# Substitutions in a minibinder against a Culex DUF4219 domain-containing protein

The target is a DUF4219 domain-containing protein from the Culex pipiens complex.

Target sequence: MADPKTGITRLNEANWSTWKLRMEALLDTEELWDVIEEEVPAAEQQDAVWTRKDRKARGHLIVALEDSQLRHIKGKVHARDIFGALKAHHEQAMRSVRVSLLKKMRGDGNPIPTKAN

Starting minibinder: GLRAEDAELSRRFPRVIARVARGSRGRFAEIRRANPDPAIVALQIRFAARRALRERLLGYARSPEERADVGRLMRTRESYQIVARIVADFQAQ

Predicted complex (target, then binder):
Amino acid sequence: MADPKTGITRLNEANWSTWKLRMEALLDTEELWDVIEEEVPAAEQQDAVWTRKDRKARGHLIVALEDSQLRHIKGKVHARDIFGALKAHHEQAMRSVRVSLLKKMRGDGNPIPTKAN
Amino acid sequence: GLRAEDAELSRRFPRVIARVARGSRGRFAEIRRANPDPAIVALQIRFAARRALRERLLGYARSPEERADVGRLMRTRESYQIVARIVADFQAQ
Repeated sequence: MADPKTGITRLNEANWSTWKLRMEALLDTEELWDVIEEEVPAAEQQDAVWTRKDRKARGHLIVALEDSQLRHIKGKVHARDIFGALKAHHEQAMRSVRVSLLKKMRGDGNPIPTKAN
Repeated sequence: GLRAEDAELSRRFPRVIARVARGSRGRFAEIRRANPDPAIVALQIRFAARRALRERLLGYARSPEERADVGRLMRTRESYQIVARIVADFQAQ
């Protein structure tokens, strides 16, 4: 269940908030958080330091996923894009649950506008 | 030399640490009030400090090249050390 190196419980559909917090702490502690937060450099600016950090961050992210989550990161190469895809999925799923709840609360009445984010 | 590169942020922006710390005190206090868990507070304050440092450095950037240079500075070990110092000083209050 947990990654043996980090002790982080693998990501599934139920634990995004806790997983995100622990992954952020891990990446910050290993001085890797910058590859998530900063834009991916242009190819000619992707030096050995950035490349090594990106690969380490990618490794931490991937090994911390349950198999069901791998489809969300298909085709994503860099750690920033992987983290972003997971974030988009899990926060969109939270948004979709909220919209369904609002529709149930309204019964057959008027739709309630929903704002993204 | 090589030792100068270990302190590049501090040399180029000698007042930035104090300005980030001072400008962030309200935000840090807000984060502390919002969450009772000290470990979560410490992490959130570190991230807020890092963003504040980045934003202040970006305030000096006049071109895409200078914005890329801010990105490089934020990848340095020094940037993490600066953020850790800002957080430690706030939490020692």

Nothing here was measured: all structures and effects on binding are a model's predictions.

## D6L and L58R

Problem: What happens when the binder takes D6L in helix 1 and L58R in helix 3?

Solution: Predicted binding is reduced relative to the starting design, which remains the incumbent. Neither position touches the target consistently, before or after. Binder R51 even gains a salt bridge to target E37, so the contacts do not explain the loss.

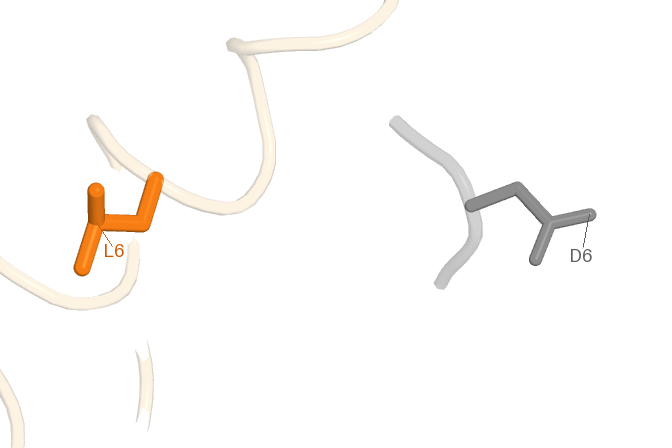
D6L, with the old binder laid onto the new pose and no target residue near enough to draw; close-ups show old side chains gray, new ones orange and target residues blue. The close-ups each come from a single predicted structure, whose polar contacts are dashed; the discussion ignores those that don't recur across predictions.

## Y80F

Problem: How does the binder respond to Y80F in helix 5?

Solution: The modelled interaction gets much weaker, and the design cannot be placed reliably. Binder Y80 rests against target E31 and D34 and hydrogen-bonds to D34 and the backbone of W33 and D34. Phenylalanine lacks only the hydroxyl, suggesting that this group anchors the interface.

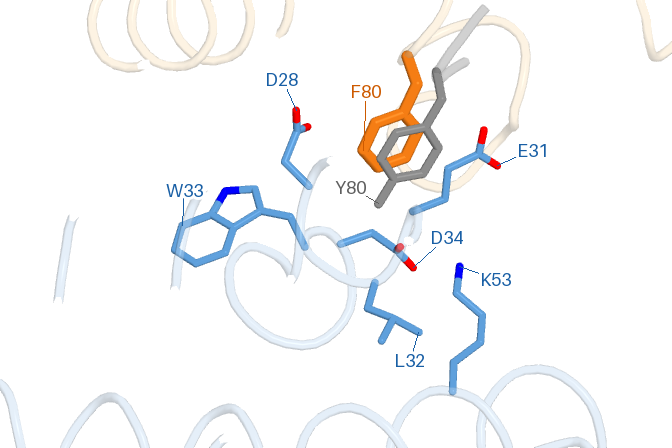
Y80F beside target E31, W33 and D34.

## F47Q and R50Q

Problem: What follows from F47Q and R50Q, both in binder helix 3?

Solution: This design is a poorer predicted binder than the incumbent. Binder F47 lies against target E24, D28 and W33; glutamine keeps W33 and hydrogen-bonds to E24, but loses D28. Binder position 50 only grazes the target with either residue. Lost nonpolar packing is a plausible cause, though the removed positive charge may also matter.

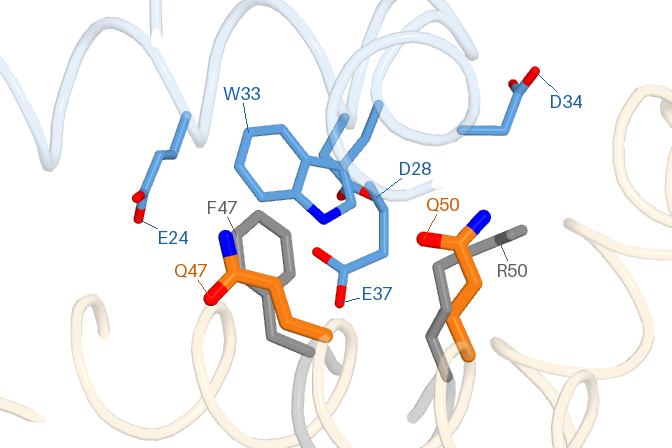
F47Q and R50Q with target E24, D28, W33, D34 and E37.

## R3A

Problem: What does R3A do in binder helix 1?

Solution: Predicted binding is reduced. Neither arginine nor alanine makes a lasting contact with the target here, so the interface offers no explanation.

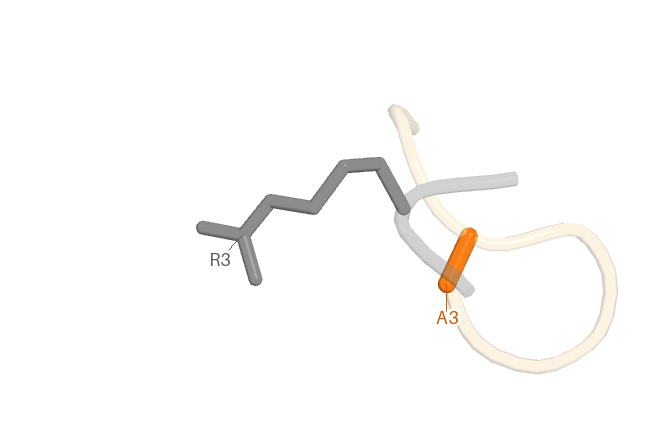
R3A, with no target residue close enough to show.

## F47M and D69E

Problem: How does the binder fare with F47M in helix 3 and D69E in helix 4?

Solution: The modelled interaction gets weaker. Binder M47 still meets target E24 and W33 but misses D28, while binder position 69 stays out of steady contact. The slimmer methionine may cover the patch less fully than phenylalanine, although the two substitutions cannot be separated.

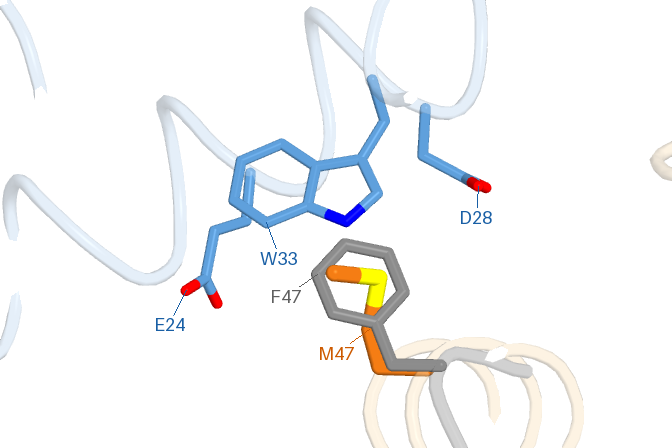
F47M against target E24, D28 and W33.

## R75L and R77K

Problem: What comes of R75L in binder helix 4 together with R77K in helix 5?

Solution: Predicted binding is greatly reduced, and no trustworthy arrangement of the complex emerges. In the incumbent, binder R75 lies along target D34 and W50 and makes a backbone hydrogen bond to K53, while binder R77 forms a salt bridge with target E31. Leucine gives up length and charge; lysine keeps the charge but offers fewer hydrogen bonds. Either could contribute.

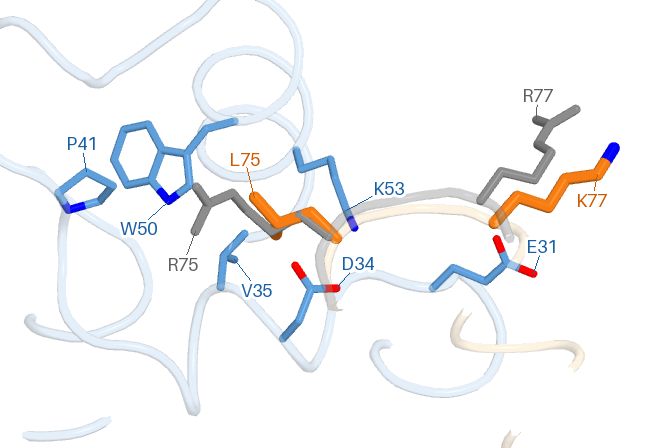
R75L and R77K near target E31, D34, W50 and K53.

## R75T

Problem: What is the effect of R75T alone?

Solution: The result is a much poorer predicted binder. Binder T75 retains the contact with target D34 and the backbone bond to K53, and adds a contact with E38, but no longer reaches W50. The position probably needs a long side chain to meet that tryptophan, and the surrounding acids may favor a positive one.

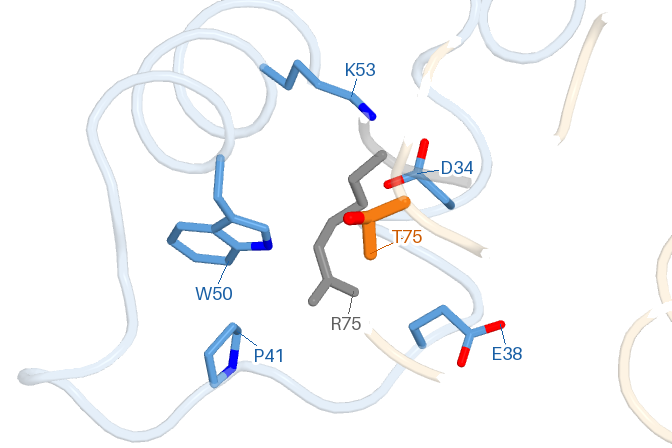
R75T among target D34, E38, W50 and K53.

## I40V and F47L

Problem: How do I40V and F47L together affect binder helix 3?

Solution: Predicted binding is improved, and this design becomes the incumbent. Binder V40 sits against target L21 as isoleucine did, and binder L47 keeps all of phenylalanine's partners, target E24, D28 and W33. Smaller nonpolar side chains may fit more comfortably, but the contacts are the same and neither substitution can take the credit alone.

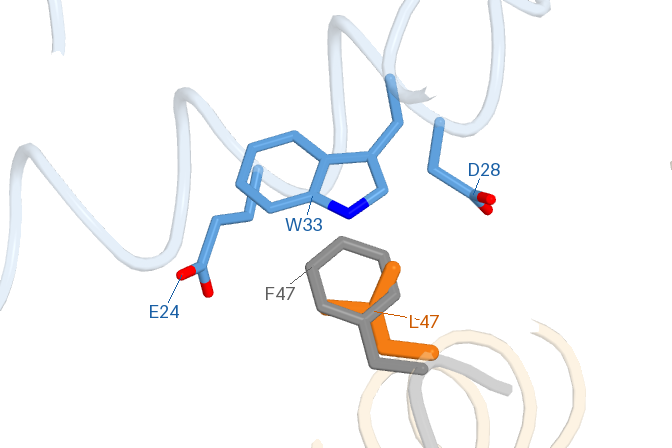
F47L against target E24, D28 and W33.

## R75M

Problem: With V40 and L47 in place, how does the binder take R75M?

Solution: The modelled interaction gets weaker. Binder M75 touches target D34, E38 and W50 and keeps the backbone bond to K53. Reaching W50 may be why the loss is milder than with threonine, though the incumbent has since changed. That it still trails arginine suggests that charge matters too.

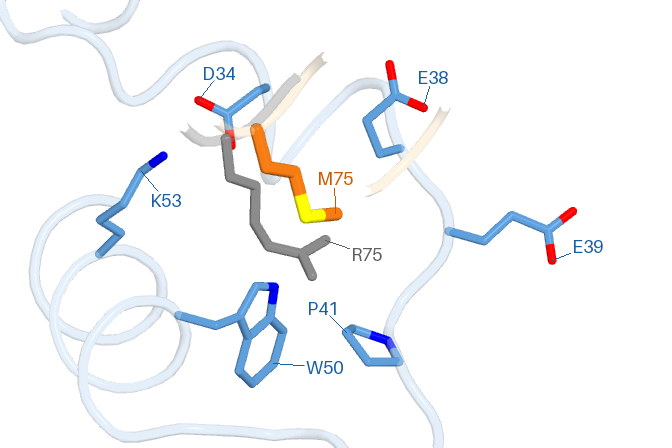
R75M among target D34, E38, W50 and K53.

## R50Y and Y80F

Problem: What happens when the binder combines R50Y with Y80F?

Solution: Predicted binding is sharply reduced, leaving the binder's placement uncertain. In the incumbent, binder R50 only brushes target W33 and D34, whereas binder Y80 hydrogen-bonds to both. Y80F alone caused a large loss earlier, so the missing hydroxyl is the likelier cause; R50Y's own effect is unknown.

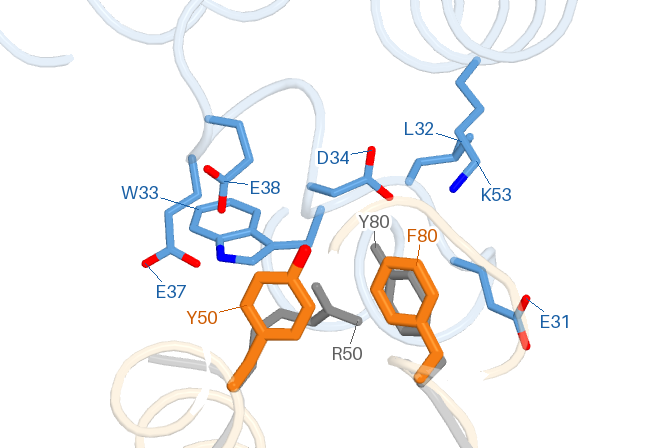
Y80F and R50Y, laid onto the earlier design's pose, near target E31, W33, D34 and E37.

## L47I

Problem: What does the binder substitution L47I do?

Solution: It gives a poorer predicted binder. Leucine touches target E24, D28 and W33, but isoleucine touches only E24. The two are isomers, so shape probably decides: isoleucine branches next to the backbone, while leucine carries its bulk farther out.

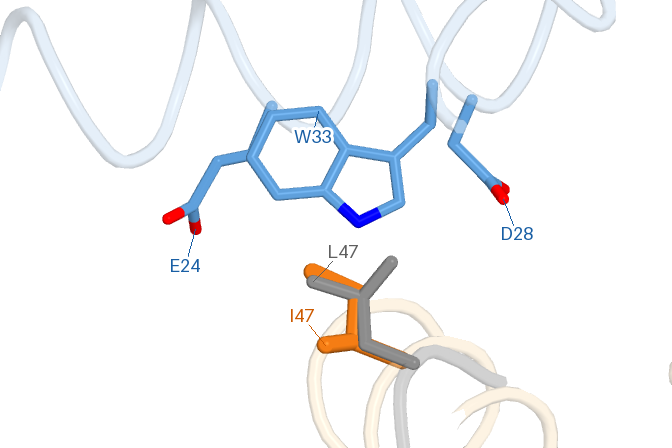
L47I with target E24, D28 and W33.

## A49L

Problem: How does A49L in binder helix 3 compare with the incumbent?

Solution: The modelled interaction gets stronger, and L49 is carried forward with V40 and L47. Neither residue contacts the target steadily. Elsewhere, binder R75 replaces binder R54 in a salt bridge to target E38, and binder Y80 stops packing against target D34 while keeping its hydrogen bonds. Leucine may adjust how the binder's helices sit together, but the contacts do not establish a cause.

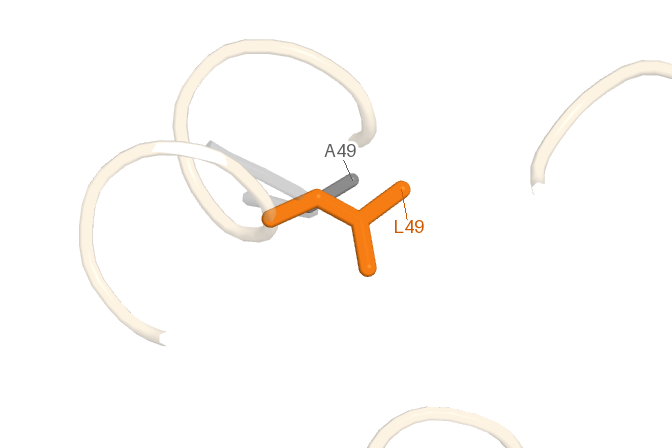
A49L, with no target residue within drawing range.

## P14G

Problem: What follows from P14G in binder helix 2?

Solution: Predicted binding is reduced. The position has no steady partner on the target either way, and a new hydrogen bond from binder Q44 to target E24 does not explain a loss. Trading rigid proline for flexible glycine may loosen the binder's fold.

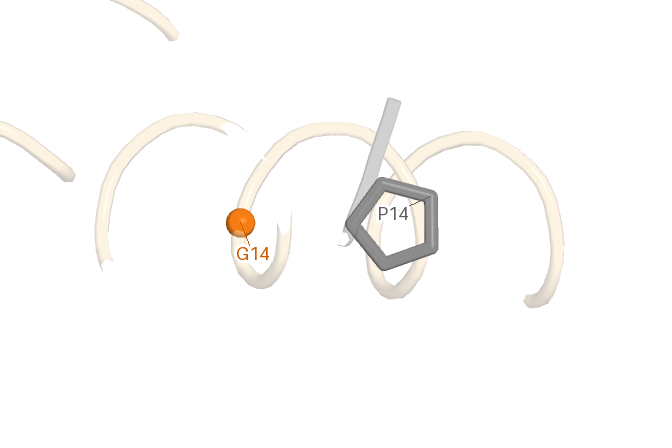
P14G, with the old binder laid onto the new pose and no target residue near enough to draw.

## D69H

Problem: What is the effect of D69H in binder helix 4?

Solution: Predicted binding is essentially unchanged, so the incumbent stays. Neither residue engages the target consistently. Binder R72 gains a hydrogen bond to target Q45 while binder R75 loses a salt bridge to target D47, changes that may offset each other.

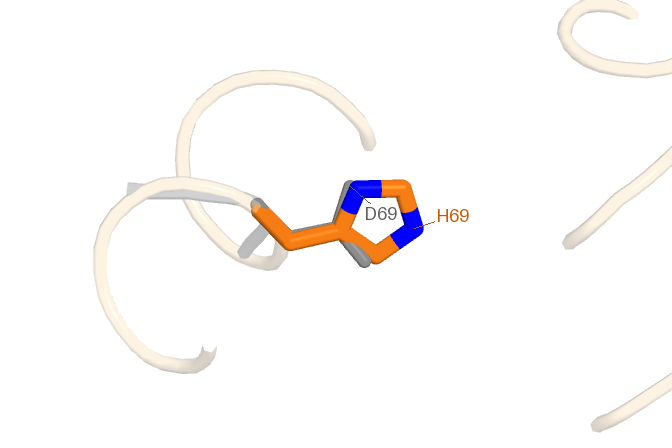
D69H, with no target residue close enough to show.

## I31L and L58R

Problem: How does the binder fare with I31L in helix 2 and L58R in helix 3?

Solution: The modelled interaction is about as strong as the incumbent's, and neither substitution is kept. Binder position 31 makes no steady target contact, but binder R58 now forms a salt bridge with target E39. Binder R54 regains target E38, while binder R75 loses target D47. Exposed salt bridges compete with water, which may be why the extra ones bring no clear gain.

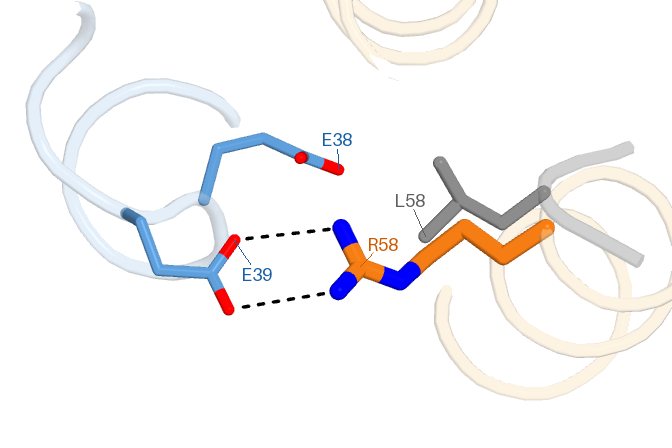
L58R beside target E38 and E39.

## L47N

Problem: What comes of the binder substitution L47N?

Solution: This is a far poorer predicted binder. Asparagine hydrogen-bonds to target E24 but gives up leucine's packing against E24, D28 and W33. Binder R75 also loses its salt bridges to target E38 and D47. As with glutamine earlier, a hydrogen bond seems an inadequate substitute for nonpolar coverage.

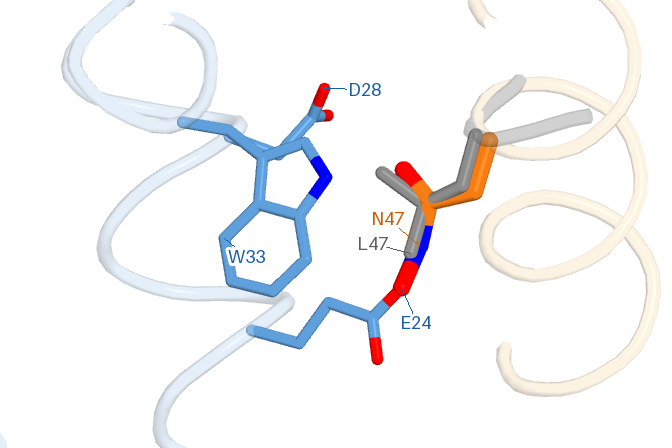
L47N with target E24, D28 and W33.

## L57M and Y60L

Problem: What do L57M and Y60L do in binder helix 3?

Solution: Predicted binding is about unchanged, and the incumbent stands. Neither position has a regular target contact before or after, which may explain the tolerance. Binder R75 loses its salt bridge to target D47 without evident cost.

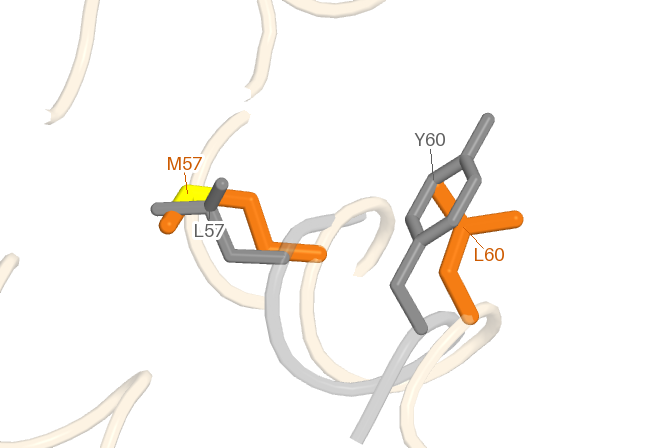
L57M and Y60L, with no target residue near enough to draw.

## The final design

The best design carries I40V, F47L and A49L. It is a far better predicted binder than the start, and its interface is modelled with confidence.

Final sequence: GLRAEDAELSRRFPRVIARVARGSRGRFAEIRRANPDPAVVALQIRLALRRALRERLLGYARSPEERADVGRLMRTRESYQIVARIVADFQAQ

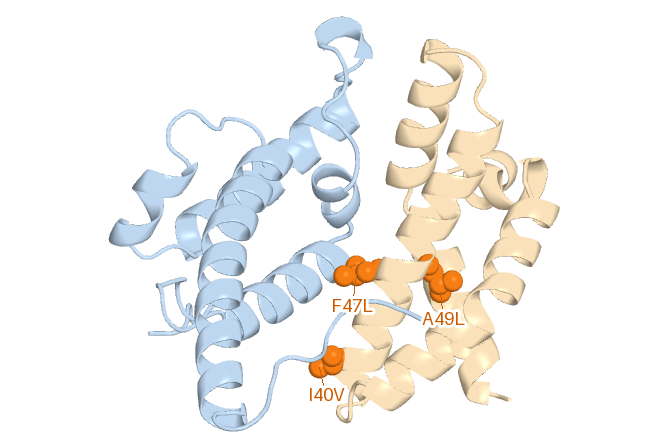
The final complex, with the target pale blue, the binder pale orange and side chains that differ from the start as orange spheres.

## What the target wants

The predictions favor nonpolar packing from binder helix 3: V40 on target L21, L43 on E24, A25 and D28, and L47 across E24, D28 and W33. Designs whose residue 47 is polar, or misses part of that patch, are all predicted to bind less well.

They also favor tyrosine at binder position 80, hydrogen-bonding to target W33 and D34, and a long, positive arginine at 75, reaching target W50 among acidic residues. Binder R46, R51 and R77 pair with target D28, E37 and E31, though their individual worth is untested.

Away from the interface, the predictions favor keeping binder R3, P14 and L49. They argue against removing the Y80 hydroxyl, shortening or neutralizing R75, or assuming that an extra salt bridge makes a better design.